The target is a HicB family protein from Cyanophyceae.

Target sequence: MVLFNHKGYVGYAEFDEEAGIFSGQVINISRDVVTFWGETIEESQKEFIISVDGYLEFCQQQNRLPEPPNNNQNQEFQLN

Starting minibinder sequence: NELNHIFFFREEDGEVSDSLKQKVVSQVKKFVKQRYKEKGEVKPSDLKEETFNGIKVLVVEIPMESEEILILKVYLQ

Folding the sequences together gives this model.
Amino acid sequence: MVLFNHKGYVGYAEFDEEAGIFSGQVINISRDVVTFWGETIEESQKEFIISVDGYLEFCQQQNRLPEPPNNNQNQEFQLN
Amino acid sequence: NELNHIFFFREEDGEVSDSLKQKVVSQVKKFVKQRYKEKGEVKPSDLKEETFNGIKVLVVEIPMESEEILILKVYLQ
């Protein structure tokens, strides 16, 4: 389990020992999905950063407001 | 009624392989289960290749239990 942070976006990656690959997504957004992967922790962090930056650049090019990262940690125990 | 989401999927080669499609399907299923609490019925053959503004996109439409259609656009970067 590996967590990354870039510009407020939090990335979560899991290691698949059979494939030797970290695979992950940004976890503090819900409208859009930003994915990444890497063969090492260092590569996964670089790919996460590239994917977040690419997402932001895409939104700018499409005149679309990027989904802001949700960093409100005080609401992690929401009762349903 | 349509539900639209955008996926960003990092792929260096820009080629749409069977391996890439399987990875995309896996991530789509995770998203649908997490966001909508539904089992996403998606196969690699359901991914339609499109190009938008010079960017390769995989498009899939998933009928939801609410009779809405979930439209996912997977941008390959």

All structures and binding effects described here are computed and would need testing at the bench.

## Trial 1: F8W+F9Q+Q27W

Judged against the starting design, F8W+F9Q+Q27W confers diminished predicted binding. The binder's Phe8 originally pairs its backbone with target Val33 and Thr35 and rests its ring against target Val34, Tyr55 and Phe58. Binder Phe9 only grazes the target, while Gln27, on the binder's first helix, hydrogen bonds to target Gln25. The variant cannot be placed reliably. The tryptophans may be too bulky, but no single substitution can be blamed, and the starting design remains the current lead.

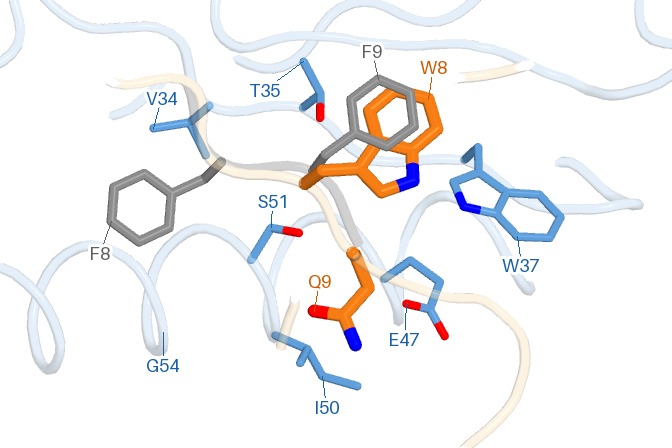
F8W and F9Q, with old side chains in gray, new ones in orange, and target residues including Val34, Thr35 and Trp37 in blue. Each close-up shows one of several predicted models, with close polar atoms joined by dashes; only those that persist from model to model count as bonds in the text.

## Trial 2: Q77D

Against the current lead, the Q77D variant loses on predicted affinity. Gln77, at the end of the binder's fourth strand, just brushes target Gly54, and with aspartate there the complex has no dependable pose. A negative charge may be unwelcome beside this largely nonpolar stretch of target helix. The substitution is dropped.

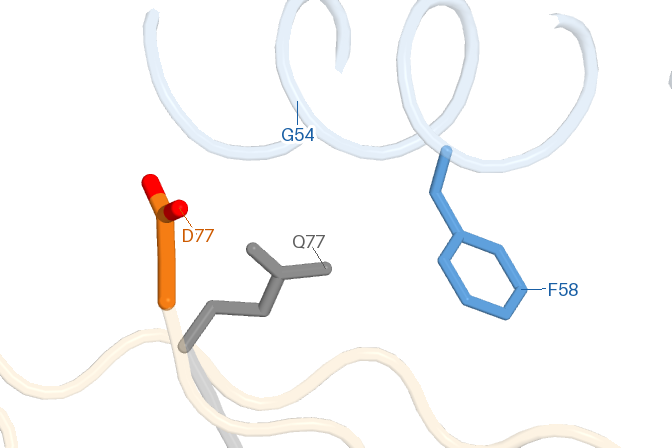
Q77D beside target Gly54 and Phe58.

## Trial 3: F31T+Y75A

For F31T+Y75A, the computed binding verdict is unfavorable. Phe31 on the binder's first helix covers target Val33, and Tyr75 on its fourth strand leans on target Phe58. With both rings gone, the binder's placement becomes uncertain. Lost hydrophobic packing is the likely cause, though the two contributions cannot be separated. Neither substitution is kept.

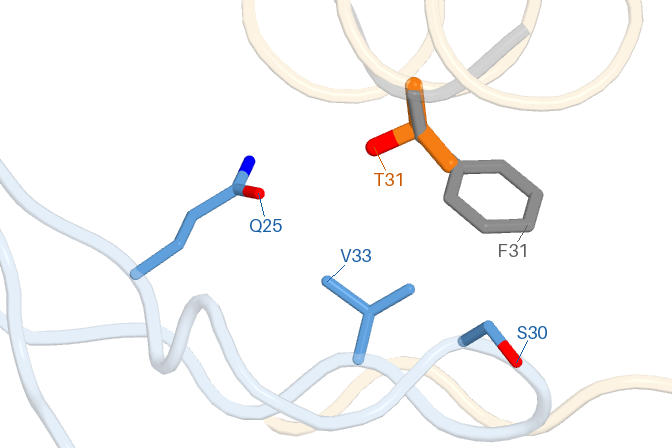
F31T, overlaid on the earlier design's pose, with target Gln25, Ser30 and Val33.

## Trial 4: H5F

Swapped into the current lead, H5F leaves predicted binding about the same. The binder's loop residue His5 lies against target Arg31 and hydrogen bonds to its backbone. Phenylalanine keeps the packing but cannot make the bond, and binder Phe8 picks up a contact with target Ser51. These small changes may offset each other, and the current lead stands.

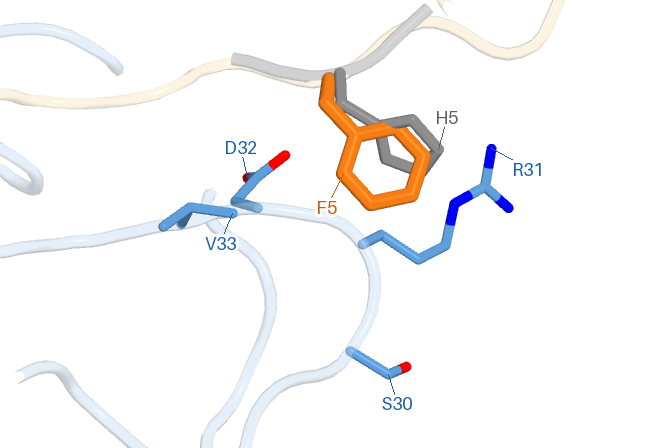
H5F near target Ser30, Arg31, Asp32 and Val33.

## Trial 5: R35T

Judged against the current lead, R35T confers essentially no change in modelled binding. Arg35, on the binder's first helix, makes only glancing contact with target Ser30, and threonine makes no lasting contact at all. The position seems peripheral, and the arginine stays.

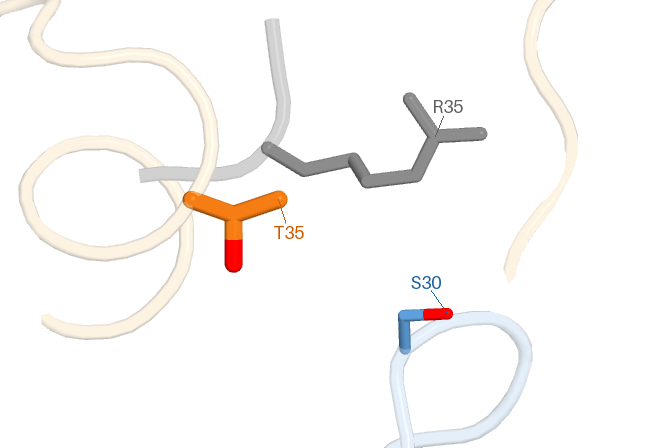
R35T with target Ser30.

## Trial 6: F8Y+F31W+Q77I

Against the current lead, the F8Y+F31W+Q77I variant wins on predicted affinity. Binder Tyr8 preserves the phenylalanine's backbone pairing and packing, adding contact with target Asp32 and a hydrogen bond to target Arg64. Binder Trp31 still covers target Val33, and its broader ring reaches target Gln25. Binder Ile77 settles against target Phe58, where the glutamine only skimmed nearby Gly54. Each plausibly helps, but none is tested alone. All three pass into the new current lead.

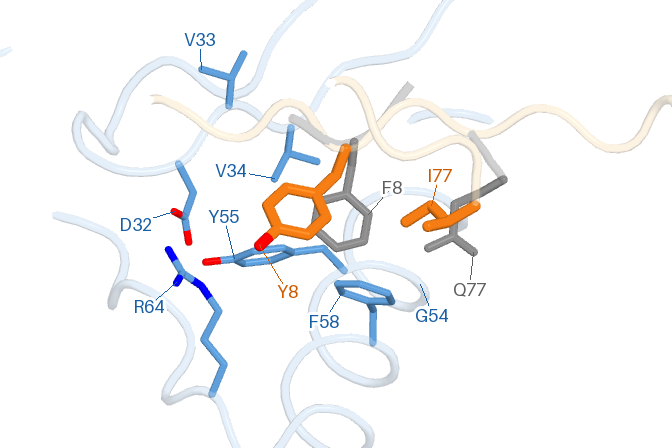
F8Y and Q77I among target residues including Asp32, Tyr55, Phe58 and Arg64.

## Trial 7: Q27V

For Q27V, the predicted effect on binding is unfavorable. In the current lead, binder Gln27 hydrogen bonds to target Gln25 and to the backbone of target Gly24 and Phe36, while lying against target Thr35. Valine retains only a faint touch on that threonine. Binder Lys30 also loses its bonds to target Ser23, and binder Trp31 its contact with target Gln25. This site appears to need glutamine's reach and polar amide, so valine is rejected.

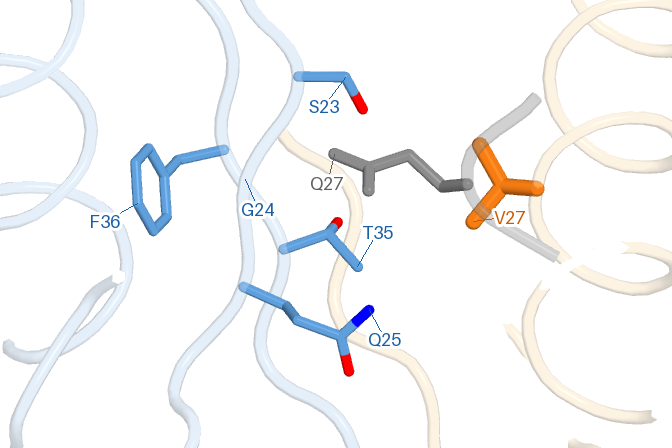
Q27V facing target Ser23, Gly24, Gln25, Thr35 and Phe36.

## Trial 8: K23R

Introduced into the current lead, K23R does not appreciably alter computed binding. Either side chain extends from the binder's first helix to lie against target Ile21 and Trp37, suggesting that both long stems serve equally well. In this variant, binder Glu12 also sits near the like-charged target Glu47. The lysine is retained.

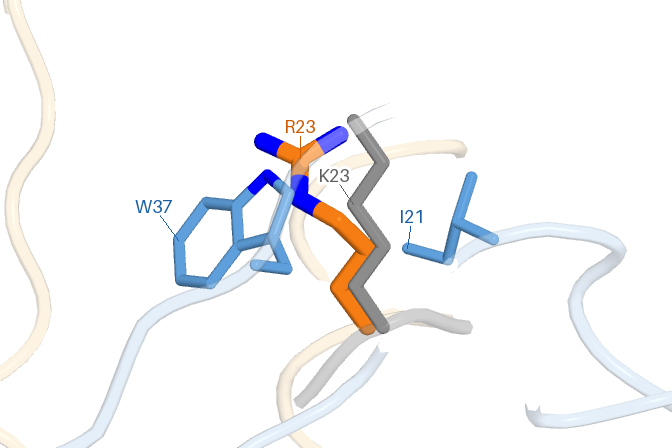
K23R alongside target Ile21 and Trp37.

## Trial 9: Y8N

Compared with the current lead, Y8N confers weaker predicted binding. Binder Asn8 still hydrogen bonds to target Val33 and Thr35 and touches Val34 between them, but it gives up the tyrosine's contacts with target Asp32, Tyr55, Phe58 and Arg64. Other contacts shift, with binder Ile6 meeting target Phe58 and binder Lys23 leaving target Ile21. A small polar side chain probably cannot satisfy this hydrophobic patch, and the substitution is discarded.

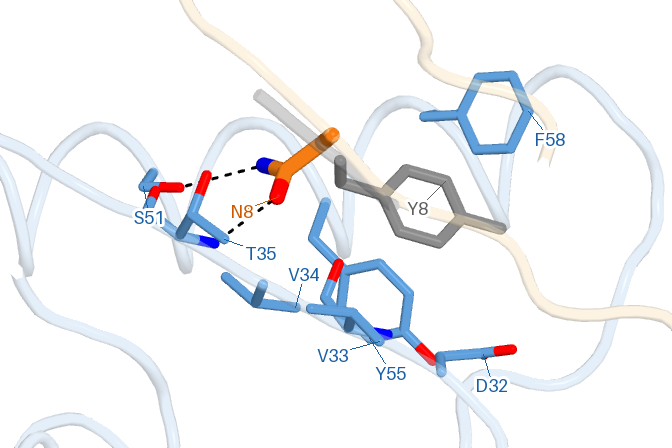
Y8N with target residues including Val33, Val34, Thr35, Tyr55 and Phe58.

## Trial 10: F7R+S26R

Against the current lead, the F7R+S26R variant loses on modelled affinity. Binder Arg7 keeps the phenylalanine's contact with target Val33 and adds backbone pairing there. Binder Arg26 meets target Ala19, whereas the serine lightly touched target Asp16, and binder Gln34 gains a bond to target Gln25. However, binder Tyr8 loses its packing against target Val34 and Tyr55 and its backbone pairing with target Thr35. That disturbance may outweigh the gains, though either arginine could cause it. Both are dropped.

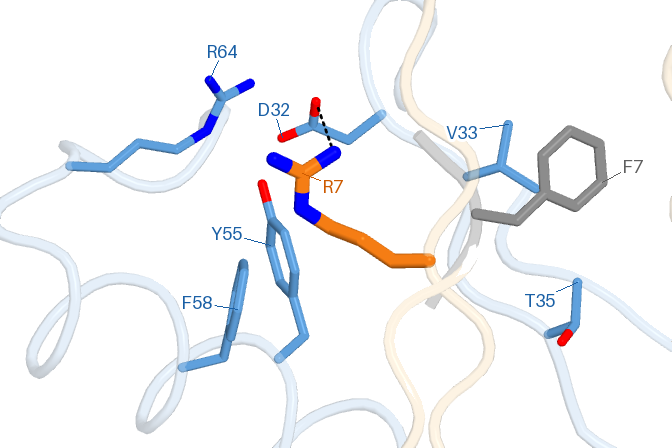
F7R with target residues including Val33, Thr35 and Tyr55.

## Trial 11: E12K

Looking at E12K, the predicted binding verdict is favorable. Neither glutamate nor lysine holds a persistent target contact from this binder loop, and the only addition is binder Ile77 meeting target Gly54, so direct contacts explain little. Electrostatics may be responsible: the glutamate came near target Glu47 in trial 8, and a positive charge should suit that neighborhood better. E12K joins the current lead.

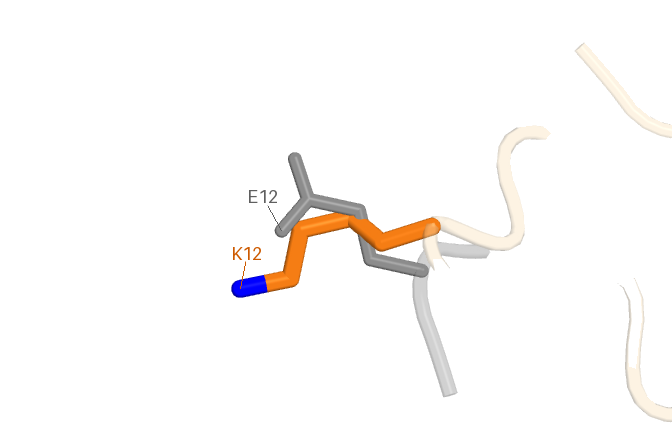
E12K, with no target residue near enough to be drawn.

## Trial 12: I6P+Y8L

Swapped into the current lead, I6P+Y8L boosts predicted binding. Binder Pro6 keeps the isoleucine's backbone bond with target Val33 and nestles against target Asp32, Phe58 and Arg64. Binder Leu8 preserves the strand pairing and contact with target Tyr55 and Phe58, while giving up target Asp32, Val34 and Arg64.

Elsewhere, binder Lys12 now lies against target Trp37 and bonds to its backbone, and binder His5 trades its hydrogen bond with target Arg31 for packing. Proline may stiffen the loop and cover surface that the smaller leucine leaves open, but their effects are not separated. The pair is carried forward.

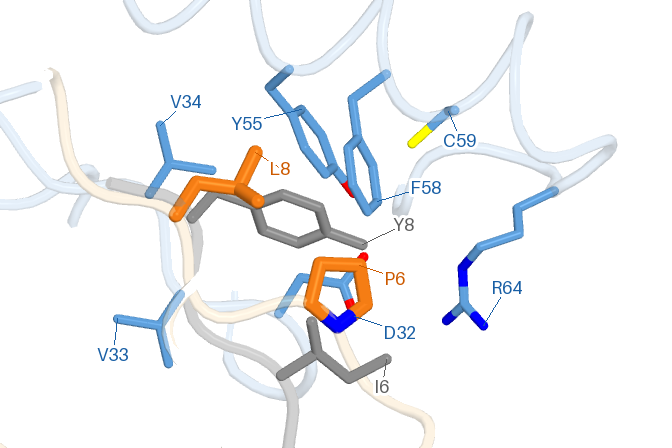
I6P and Y8L among target residues including Asp32, Val33, Tyr55, Phe58 and Arg64.

## Trial 13: P6I+L8F+K12G

Judged against the current lead, P6I+L8F+K12G confers greatly diminished predicted binding. Binder Ile6 keeps the backbone bond but none of the proline's packing, although binder Phe8 adds contact with target Asp32 and Val34. In the current lead, binder Lys12 engages target Trp37 and forms salt bridges with target Glu43 and Glu47, all of which glycine forfeits. The losses at binder positions 6 and 12 are both plausible causes, and the variant is set aside.

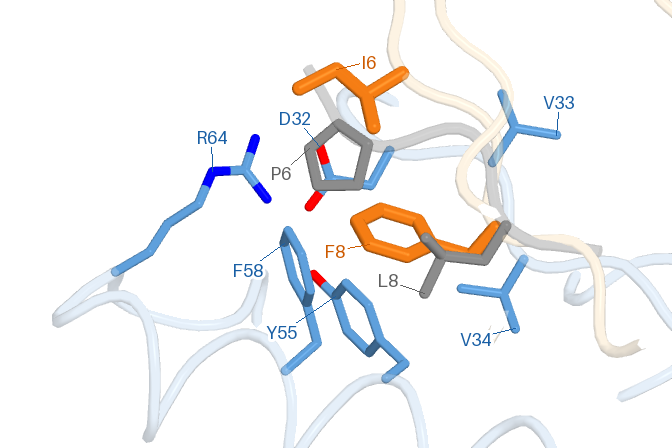
P6I and L8F with target residues including Asp32, Val34, Phe58 and Arg64.

## Trial 14: F7L+K30T

Against the current lead, the F7L+K30T variant loses heavily on computed affinity. Binder Phe7 spans target Val33 and Thr35, whereas leucine reaches only the valine. Binder Lys30 skims target Glu14, Ser23 and Gln25, and threonine skims only the last. Reduced coverage of the target strand or the loss of a positive charge may matter, but these modest changes do not fully explain so large a drop. Neither is kept.

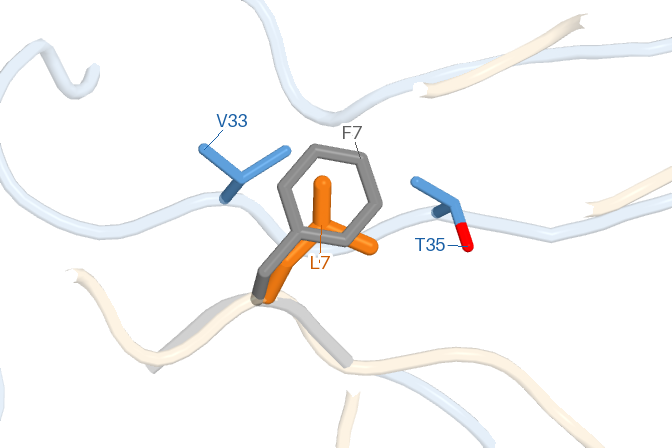
F7L beside target Val33 and Thr35.

## Trial 15: H5F

For H5F in the present background, the modelled binding verdict is favorable. Both rings rest against target Arg31, so the contacts offer no clear explanation. One possibility is that binder His5 had a hydrogen bond to lose in trial 4 but has none now, allowing a more hydrophobic ring to help without that cost. Phe5 becomes part of the current lead.

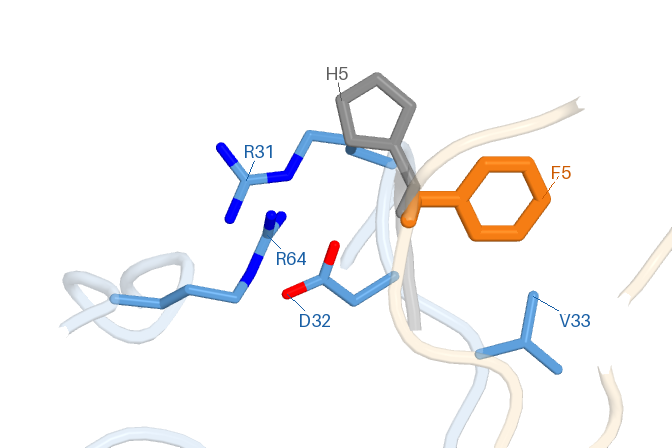
H5F near target Arg31, Asp32, Val33 and Arg64.

## Trial 16: K12G+W31F+Y75F

Placed in the current lead, K12G+W31F+Y75F severely impairs predicted binding. Binder Phe31 and Phe75 maintain their predecessors' contacts with target Val33 and Phe58, respectively. Binder Gly12 again loses the lysine's hold on target Trp37, Glu43 and Glu47, and may loosen the loop as well. Since trial 13 shares it, K12G is the main suspect, although it is not isolated in either trial. The current lead is unchanged.

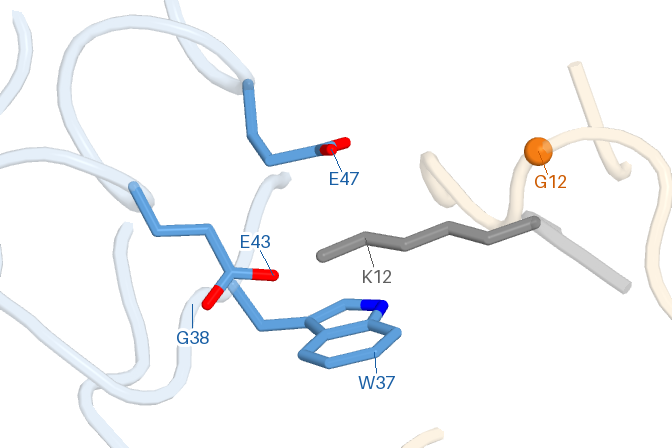
K12G with target Trp37, Gly38, Glu43 and Glu47.

## Trial 17: N4H

Judged against the current lead, N4H confers no real change in expected binding. Asparagine and histidine alike only brush target Arg64 from the binder's N-terminal loop, which suggests that neither contributes much. The asparagine stays.

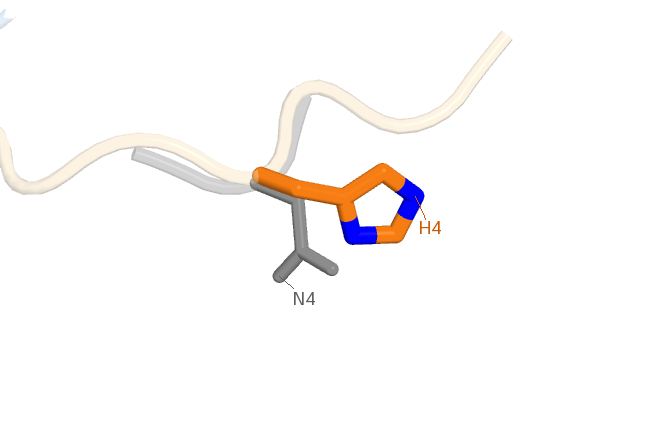
N4H, with no target residue close enough to appear.

## What the target wants from a binder

The best design carries H5F+I6P+F8L+E12K+F31W+Q77I relative to the start. It is predicted to bind far better, with a confidently modelled interface.

Final sequence: NELNFPFLFREKDGEVSDSLKQKVVSQVKKWVKQRYKEKGEVKPSDLKEETFNGIKVLVVEIPMESEEILILKVYLI

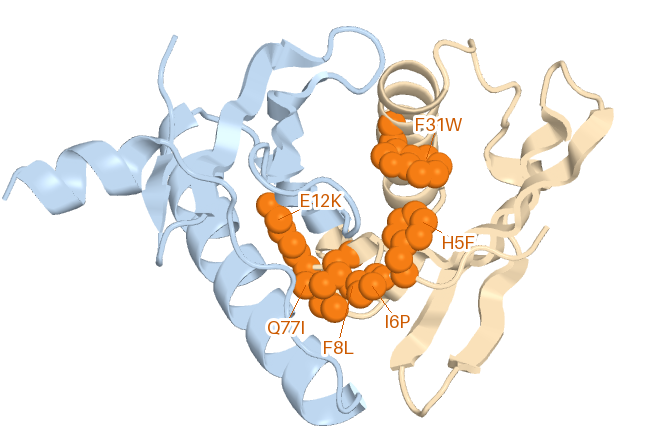
The whole final complex, with the target in pale blue, the binder in pale orange and the side chains that differ from the start as orange spheres.

The predictions favor a binder that lays its first strand along the target's, with backbone hydrogen bonds from binder positions 6, 8 and 10 to target Val33, Thr35 and Trp37. Around target Tyr55 and Phe58 they favor hydrophobic cover, supplied by the binder's Pro6 and Leu8 pairing together with its Ile55, Tyr75 and Ile77. Aromatic rings at binder positions 7 and 31 cover target Val33. Phenylalanine at binder position 5 suits target Arg31, though its benefit depends on the surrounding sequence.

On the polar surfaces, the predictions favor glutamine at binder position 27 to bond with target Ser23, Gly24 and Gln25. They also favor long, positive side chains facing the target's acidic helix, where binder Arg10 pairs with target Glu47 and binder Lys12 with both target Glu43 and Glu47.

The clearest things to avoid in the binder are asparagine at position 8, glutamate at 12, valine at 27 and aspartate at 77. Combined substitutions also argue, less directly, against glycine at 12 and against removing the rings at 7, 31 and 75.